Side-chain swaps in a minibinder against L-threonylcarbamoyladenylate synthase

The target is L-threonylcarbamoyladenylate synthase from Thermoprotei.

Target sequence: MVNVRVIRYRERALRDIVSEVVRVLEEGGVVILPTDTCYGLAADATSREAVAKVFEVKHRPWSKPVSIFLDSVDAVRRFFVIDEVAKRALKLLPGYVTLILRLKSGIKLPRGVMGRGGCVGVRVSPHPLPRAIVESLGRPITATSANRSGKPPIYEAAEAAKQLPEADLVVDAGALPRIPPSTVIDLTIKPPRILRIGPVPPSLVKRVLGTDVRT

Starting binder sequence: MTNKELARKLVQEQLAKFRGGKDHSDIALNRAVPELARILSRNGLSSQEIIDALQDFVKLVNQ

The two are predicted to dock like this:
Amino acid sequence: MVNVRVIRYRERALRDIVSEVVRVLEEGGVVILPTDTCYGLAADATSREAVAKVFEVKHRPWSKPVSIFLDSVDAVRRFFVIDEVAKRALKLLPGYVTLILRLKSGIKLPRGVMGRGGCVGVRVSPHPLPRAIVESLGRPITATSANRSGKPPIYEAAEAAKQLPEADLVVDAGALPRIPPSTVIDLTIKPPRILRIGPVPPSLVKRVLGTDVRT
Amino acid sequence: MTNKELARKLVQEQLAKFRGGKDHSDIALNRAVPELARILSRNGLSSQEIIDALQDFVKLVNQ
Repeated sequence: MVNVRVIRYRERALRDIVSEVVRVLEEGGVVILPTDTCYGLAADATSREAVAKVFEVKHRPWSKPVSIFLDSVDAVRRFFVIDEVAKRALKLLPGYVTLILRLKSGIKLPRGVMGRGGCVGVRVSPHPLPRAIVESLGRPITATSANRSGKPPIYEAAEAAKQLPEADLVVDAGALPRIPPSTVIDLTIKPPRILRIGPVPPSLVKRVLGTDVRT
Repeated sequence: MTNKELARKLVQEQLAKFRGGKDHSDIALNRAVPELARILSRNGLSSQEIIDALQDFVKLVNQ
């Protein structure tokens, strides 16, 4: 039996859903919600305590940072150092990609989000819900799958809620299309490296970046 | 029809649509890939089958 609060996702009720999610996030809570791929586990990515809860809920080792959602390409430019290759990579956003980039000097994110050397994975989701939440919250949220670490991604809200009973809210969109998790590109090394092959193929990455890409 | 045959059919349909359109830029291709991914998913293909089909699609576009 699931004891967590569940609200139904309806695109025409987006504003009300965003308001509820933001309230939970502002209190340091974690939310299971639909994304462009699998169900995600969202927390305020600037809150040390909220990020720690994500790691606790997922049973995730601290050695494996989680990515963030931002609401726009412009936000990516504001947070991150963008060199010439990274500038070309921005054409993949919004999209089924996670870009690993270095934070600008003076920008800090908590342990669990910010990796070595200020490296952070960032997404701009094609799905309207994560973007609208980031816009309303005014801060990035975590972009990690709503499953125990090491388990496959989950595409049903009830399954995610059962596996992660510590979530404070579930936004239930029913069965999601089974789009594989994002393609992950490390743009902090030269040449760039694809760390995970998802829906954006290596040949499209190479074409857009205009450079050799290790796989 | 096998899943492999279905994937190839859907790839060829998306390829014809992409080639028949006005915009063949990298941006247009980046829009066509998620569209095909959703089509493949609605037709019941697995995650790996979707990844393989999208790789095939982009290879054909690059030819």

All structures and outcomes described here are computed predictions, and none has been checked by experiment.

Trial 1. The swaps I51K and N62M in the starting binder, the first parent, weaken predicted binding to the target. Both lie in helix 3. I51 rests against target P180, I197 and G198; lysine keeps the packing with P180 and G198 and hydrogen-bonds to the backbone of I197. N62 hydrogen-bonds to target R207, whereas methionine only lies against R207 and S203. Either the lost hydrogen bond or the new charge could be costly, and this trial cannot separate them. Neither swap is kept.

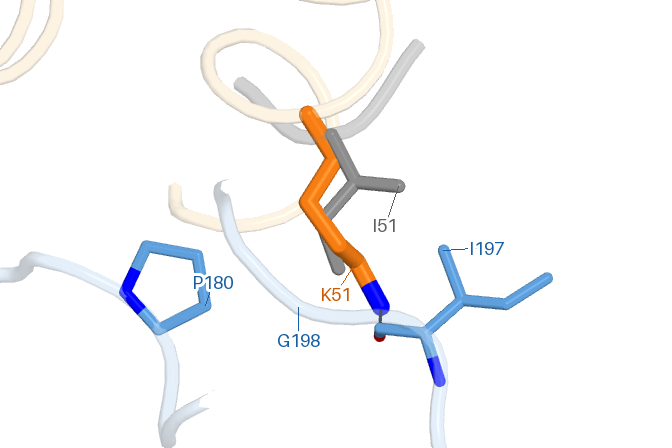
The I51K swap, with the old side chain in gray, the new one in orange and target P180, I197 and G198 in blue. Only one of the repeated predictions is pictured each time, with dashes for its possible hydrogen bonds; the discussion ignores those that don't recur across predictions.

Trial 2. Once L29V is introduced, the modelled interaction with the target weakens. In helix 2, L29 reaches both L204 and R207 on a target helix, but the shorter valine reaches only L204. Elsewhere, binder S41 trades its hydrogen bond to the backbone of target R178 for contact with P177. Lost reach is a plausible cause, and valine's branched beta carbon also suits a helix less well. The parent keeps L29.

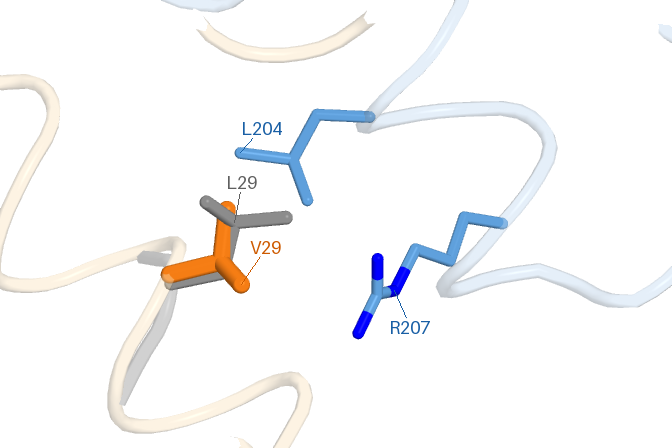
The L29V swap beside target L204 and R207.

Trial 3. If N30A and S47Q are made together, binding is expected to be better. In helix 2, N30 packs against target L92 and hydrogen-bonds to the backbones of K91 and L92, residues that alanine only grazes. In helix 3, S47 touches just target P180, while glutamine adds hydrogen bonds to Y155 and the backbone of R178. Binder I27 and A37 also settle against target K91 and Y96, respectively, and binder D26 leaves target V208. The longer side chain at 47 may outweigh the losses at 30, though the pair alone cannot show this. Both swaps pass into the new parent.

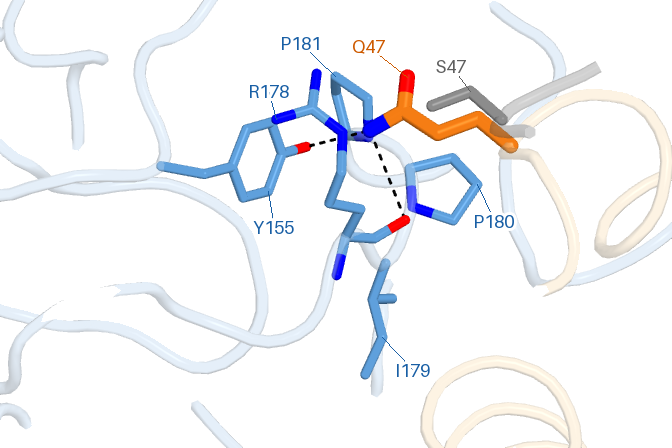
The S47Q swap among target Y155, R178, I179, P180 and P181.

Trial 4. Against the parent, the Q47S variant loses on predicted affinity. Serine still meets target P180 but no longer engages Y155 or the R178 backbone. Because binder A30 stays in place, this reversal isolates position 47, and it suggests that serine is too short to span this part of the target. It does not tell us whether N30A helps. Q47 is retained.

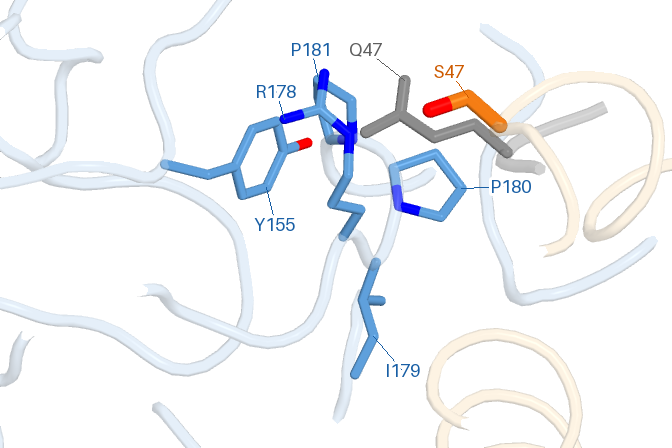
The Q47S swap with target Y155, R178, I179, P180 and P181.

Trial 5. Q47L and L54W are evaluated together for their effect on binding, and the prediction is strongly unfavorable. Leucine at 47 replaces glutamine's hydrogen bonds with nonpolar contact, lying against target P153, Y155 and P180. In helix 3, L54 sits on target P199, and tryptophan spreads onto P180 and G198 as well. Helix 2 contacts change too: binder D26 gains packing on target L204, R207 and V208, while binder I27, L29 and A37 lose target K91, R207 and Y96, respectively. The bulky ring may alter how the binder sits, but either swap could be responsible on this evidence. The parent stands.

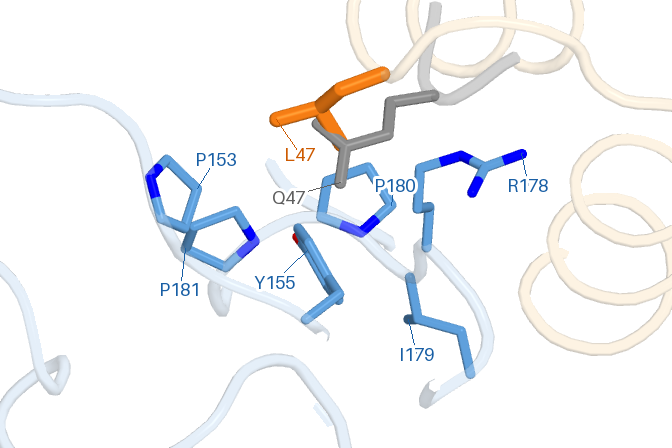
The Q47L swap near target P153, Y155, R178, I179, P180 and P181.

Trial 6. R31Q probably leaves the binder holding the target about as tightly, according to the prediction. Neither arginine nor glutamine makes a lasting contact with the target from this helix 2 position, which may be why removing the positive charge matters little. The swap is not carried forward.

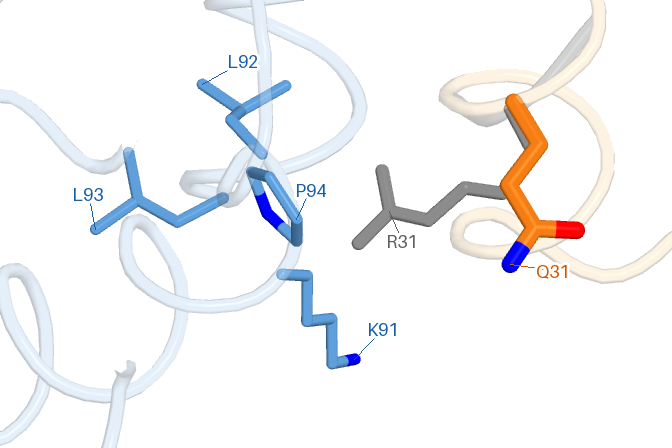
The R31Q swap, shown with target K91, L92, L93 and P94.

Trial 7. L54Y in the binder greatly weakens predicted binding. Where leucine touches only target P199, tyrosine covers G198, P199 and P201 and hydrogen-bonds to the G198 backbone. Binder D26, V33 and R38 gain contacts with target L204, P199 and I179, respectively. However, binder L29 loses target R207, binder A37 loses target Y96, and binder Q47 loses its bond to the target R178 backbone. The same L29 and A37 losses accompany tryptophan in trial 5, suggesting that a large ring over this target loop displaces the binder from its other footholds. Added local contacts need not mean a better fit, and L54 stays.

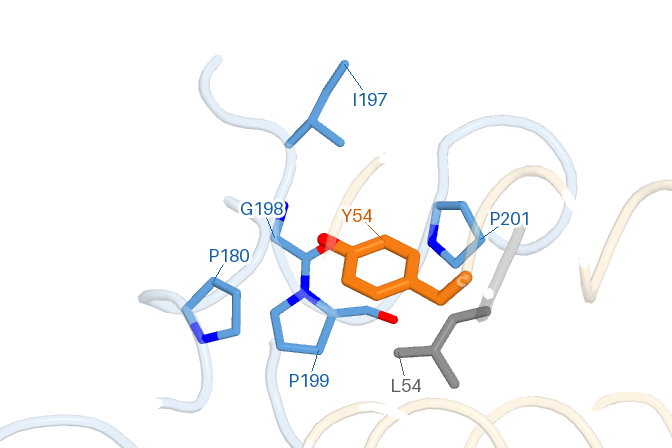
The L54Y swap beside target P180, I197, G198, P199 and P201.

Trial 8. Once Q55E is introduced, the computed interaction between binder and target strengthens. Q55, in helix 3, leans on target P201. Glutamate preserves that contact, packs against target S203, and hydrogen-bonds to both its side chain and its backbone. S203 lies near the start of a target helix, where exposed backbone amides and the helix dipole generally favor a negative charge, so the carboxylate probably acts as a cap. E55 joins the parent.

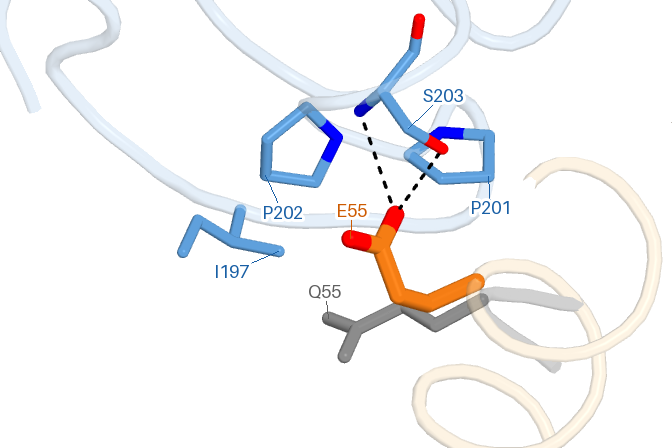
The Q55E swap with target I197, P201, P202 and S203.

Trial 9. If Q47F is made, binding is predicted to be comparable. Phenylalanine cannot form glutamine's hydrogen bonds to target Y155 and R178, but it lies across P153, Y155, R178, P180 and P181. Binder S41 also gains contact with target R178 and I179. Tyrosine and proline rings are good partners for an aromatic side chain, so broader packing seems to compensate for the polar bonds. The parent keeps Q47.

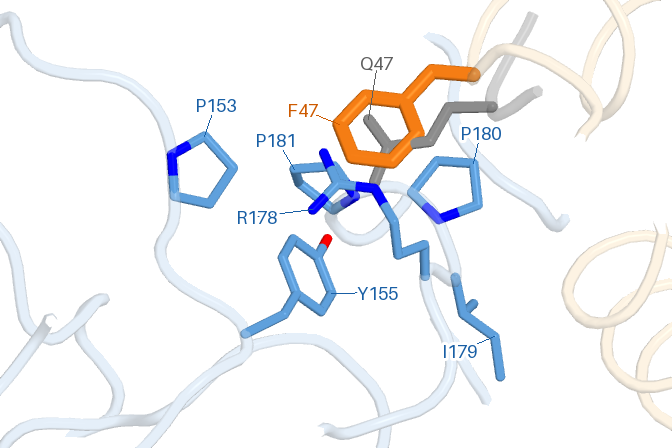
The Q47F swap among target P153, Y155, R178, I179, P180 and P181.

Trial 10. Against the parent, the S41A variant roughly ties on modelled affinity. In this parent, S41 of helix 2 only brushes target P177, R178 and I179, and alanine rests against P177. The serine hydroxyl appears to contribute little here, and the small nonpolar contact brings no evident gain. S41 remains.

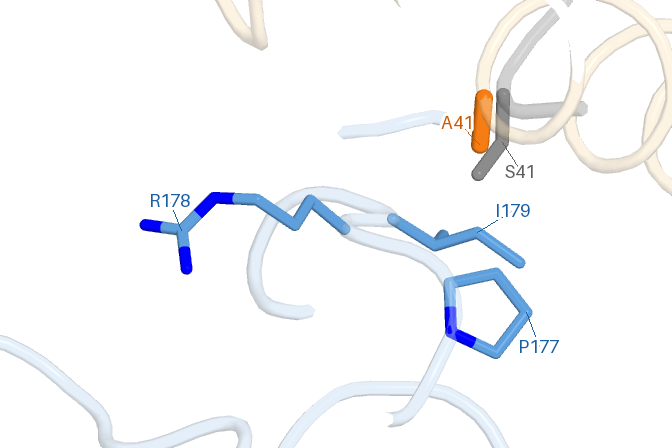
The S41A swap next to target P177, R178 and I179.

Trial 11. V58I is assessed for its effect on binding, and the computed verdict is neutral. From helix 3, valine and isoleucine both pack against target P201, S203 and L204. The extra carbon finds no new partner, which suggests that valine already covers this patch adequately. The parent is unchanged.

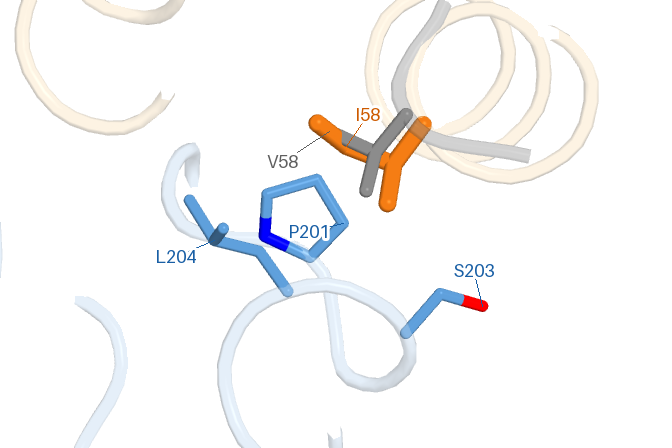
The V58I swap beside target P201, S203 and L204.

Trial 12. H24F is expected to leave the binder gripping the target about as tightly as before. H24 lies in a binder loop and makes only glancing contact with target R207. Phenylalanine hydrogen-bonds to R207 through its own backbone, an interaction that needs no particular side chain and may explain the indifference to the ring. H24 is kept.

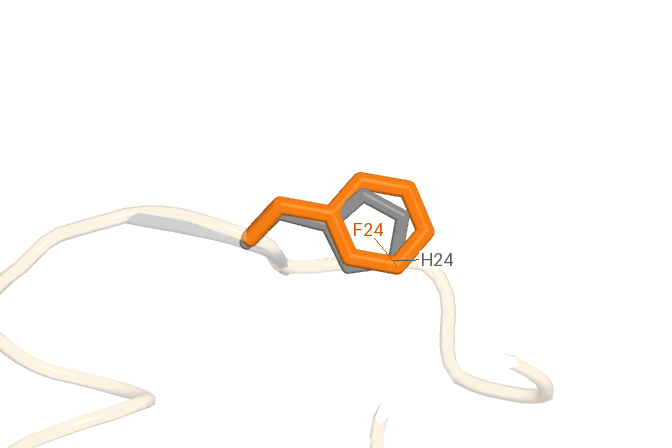
The H24F swap, with no target residue close enough to be drawn.

Trial 13. I51K alone in the binder leaves predicted binding essentially as it is. Lysine maintains isoleucine's packing on target P180, I197 and G198 and adds a hydrogen bond to the I197 backbone, while binder L54 picks up target P201. The hydrocarbon stem of lysine probably stands in for isoleucine. This points to N62M as the likelier liability in trial 1, although the parent has changed since then. I51 stays.

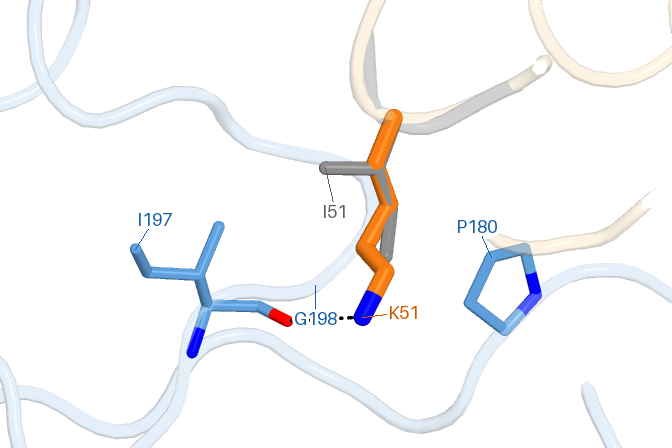
The I51K swap with target P180, I197 and G198.

Trial 14. Once P34M is introduced, the predicted interaction grows stronger. P34, in helix 2, touches target Y96. Methionine holds that contact and extends to target P126, and binder S41 comes to rest on target P177. The gain may come from covering more nonpolar surface, from removing a proline that interrupts the helix's backbone hydrogen bonding, or from both. M34 enters the parent.

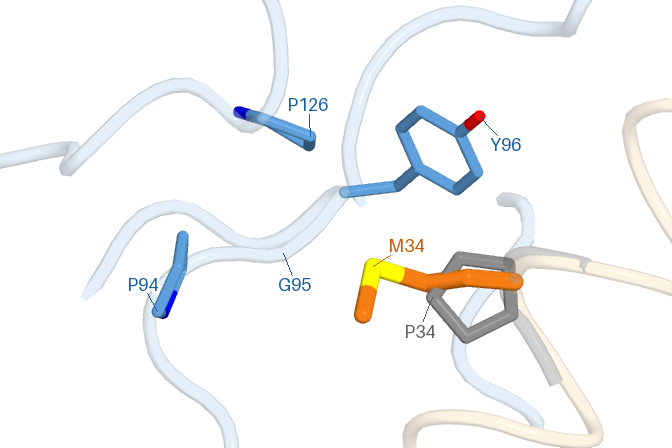
The P34M swap near target P94, G95, Y96 and P126.

Trial 15. If M34F is made, binding is expected to be similar. Phenylalanine stays on target Y96 but exchanges P126 for G95 and V200, and binder A37 loses its contact with target Y96. Reaching P126 therefore seems unnecessary in itself. Both side chains are sizeable and nonpolar, and both spare the helix a proline, so either explanation from trial 14 remains possible. The parent retains M34.

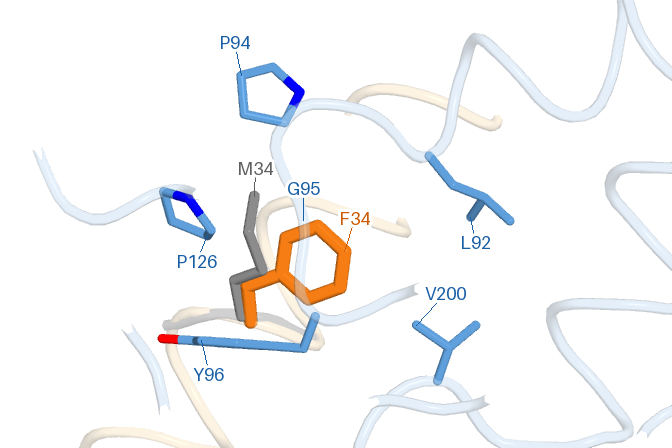
The M34F swap among target L92, P94, G95, Y96, P126 and V200.

Trial 16. Against the parent, the Q47L variant comes out about even on predicted affinity. Leucine gives up glutamine's hydrogen bonds but packs against the same target residues, Y155, R178 and P180. Binder S41 gains contact with target R178, and binder E55 loses its packing on target S203. Since glutamine, phenylalanine and leucine perform alike while serine falls behind, reach appears to matter more than polarity at 47. The result also implicates L54W in the large loss of trial 5, albeit in a different parent. Q47 is kept.

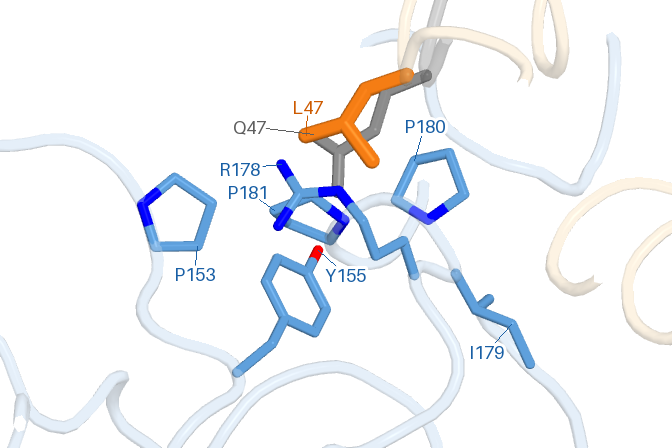
The Q47L swap with target P153, Y155, R178, I179, P180 and P181.

The best design overall is the parent established in trial 14. It carries N30A, P34M, S47Q and Q55E, is predicted to bind far better than the starting binder, and has a confidently modelled interface.

Final binder sequence: MTNKELARKLVQEQLAKFRGGKDHSDIALARAVMELARILSRNGLSQQEIIDALEDFVKLVNQ

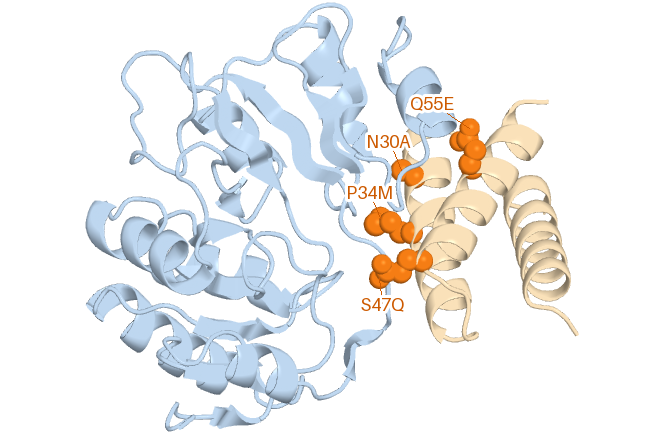
The whole final complex, with the target in pale blue, the binder in pale orange and the side chains that differ from the start as orange spheres.

The predictions favor a binder that lays two helices over this target's proline-rich loops and neighboring helices, combining nonpolar packing with a few well-placed polar groups. Binder position 47 needs enough length to reach target Y155 and R178 as well as P180, and glutamine, leucine and phenylalanine all serve. Position 55 favors glutamate, which hydrogen-bonds to target S203 near the start of a helix. Position 34 favors a sizeable nonpolar residue, methionine or phenylalanine, against target Y96.

Among the residues tried, leucine is preferred at binder position 54, over target P199, and at 29, where it spans target L204 and R207. Binder V33 on target L204, binder I50 on target P180 and the salt bridges from binder D26 to target K91 and R207 also belong to the final interface, though no trial tests them. The models tolerate lysine at binder position 51 and isoleucine at 58, both of which preserve the packing, and are indifferent to the swaps tried at 24, 31 and 41. Above all, they disfavor a large aromatic ring at 54. They also argue against shortening 29 or 47, against proline at 34 and, less certainly, against giving up the hydrogen bond between binder N62 and target R207.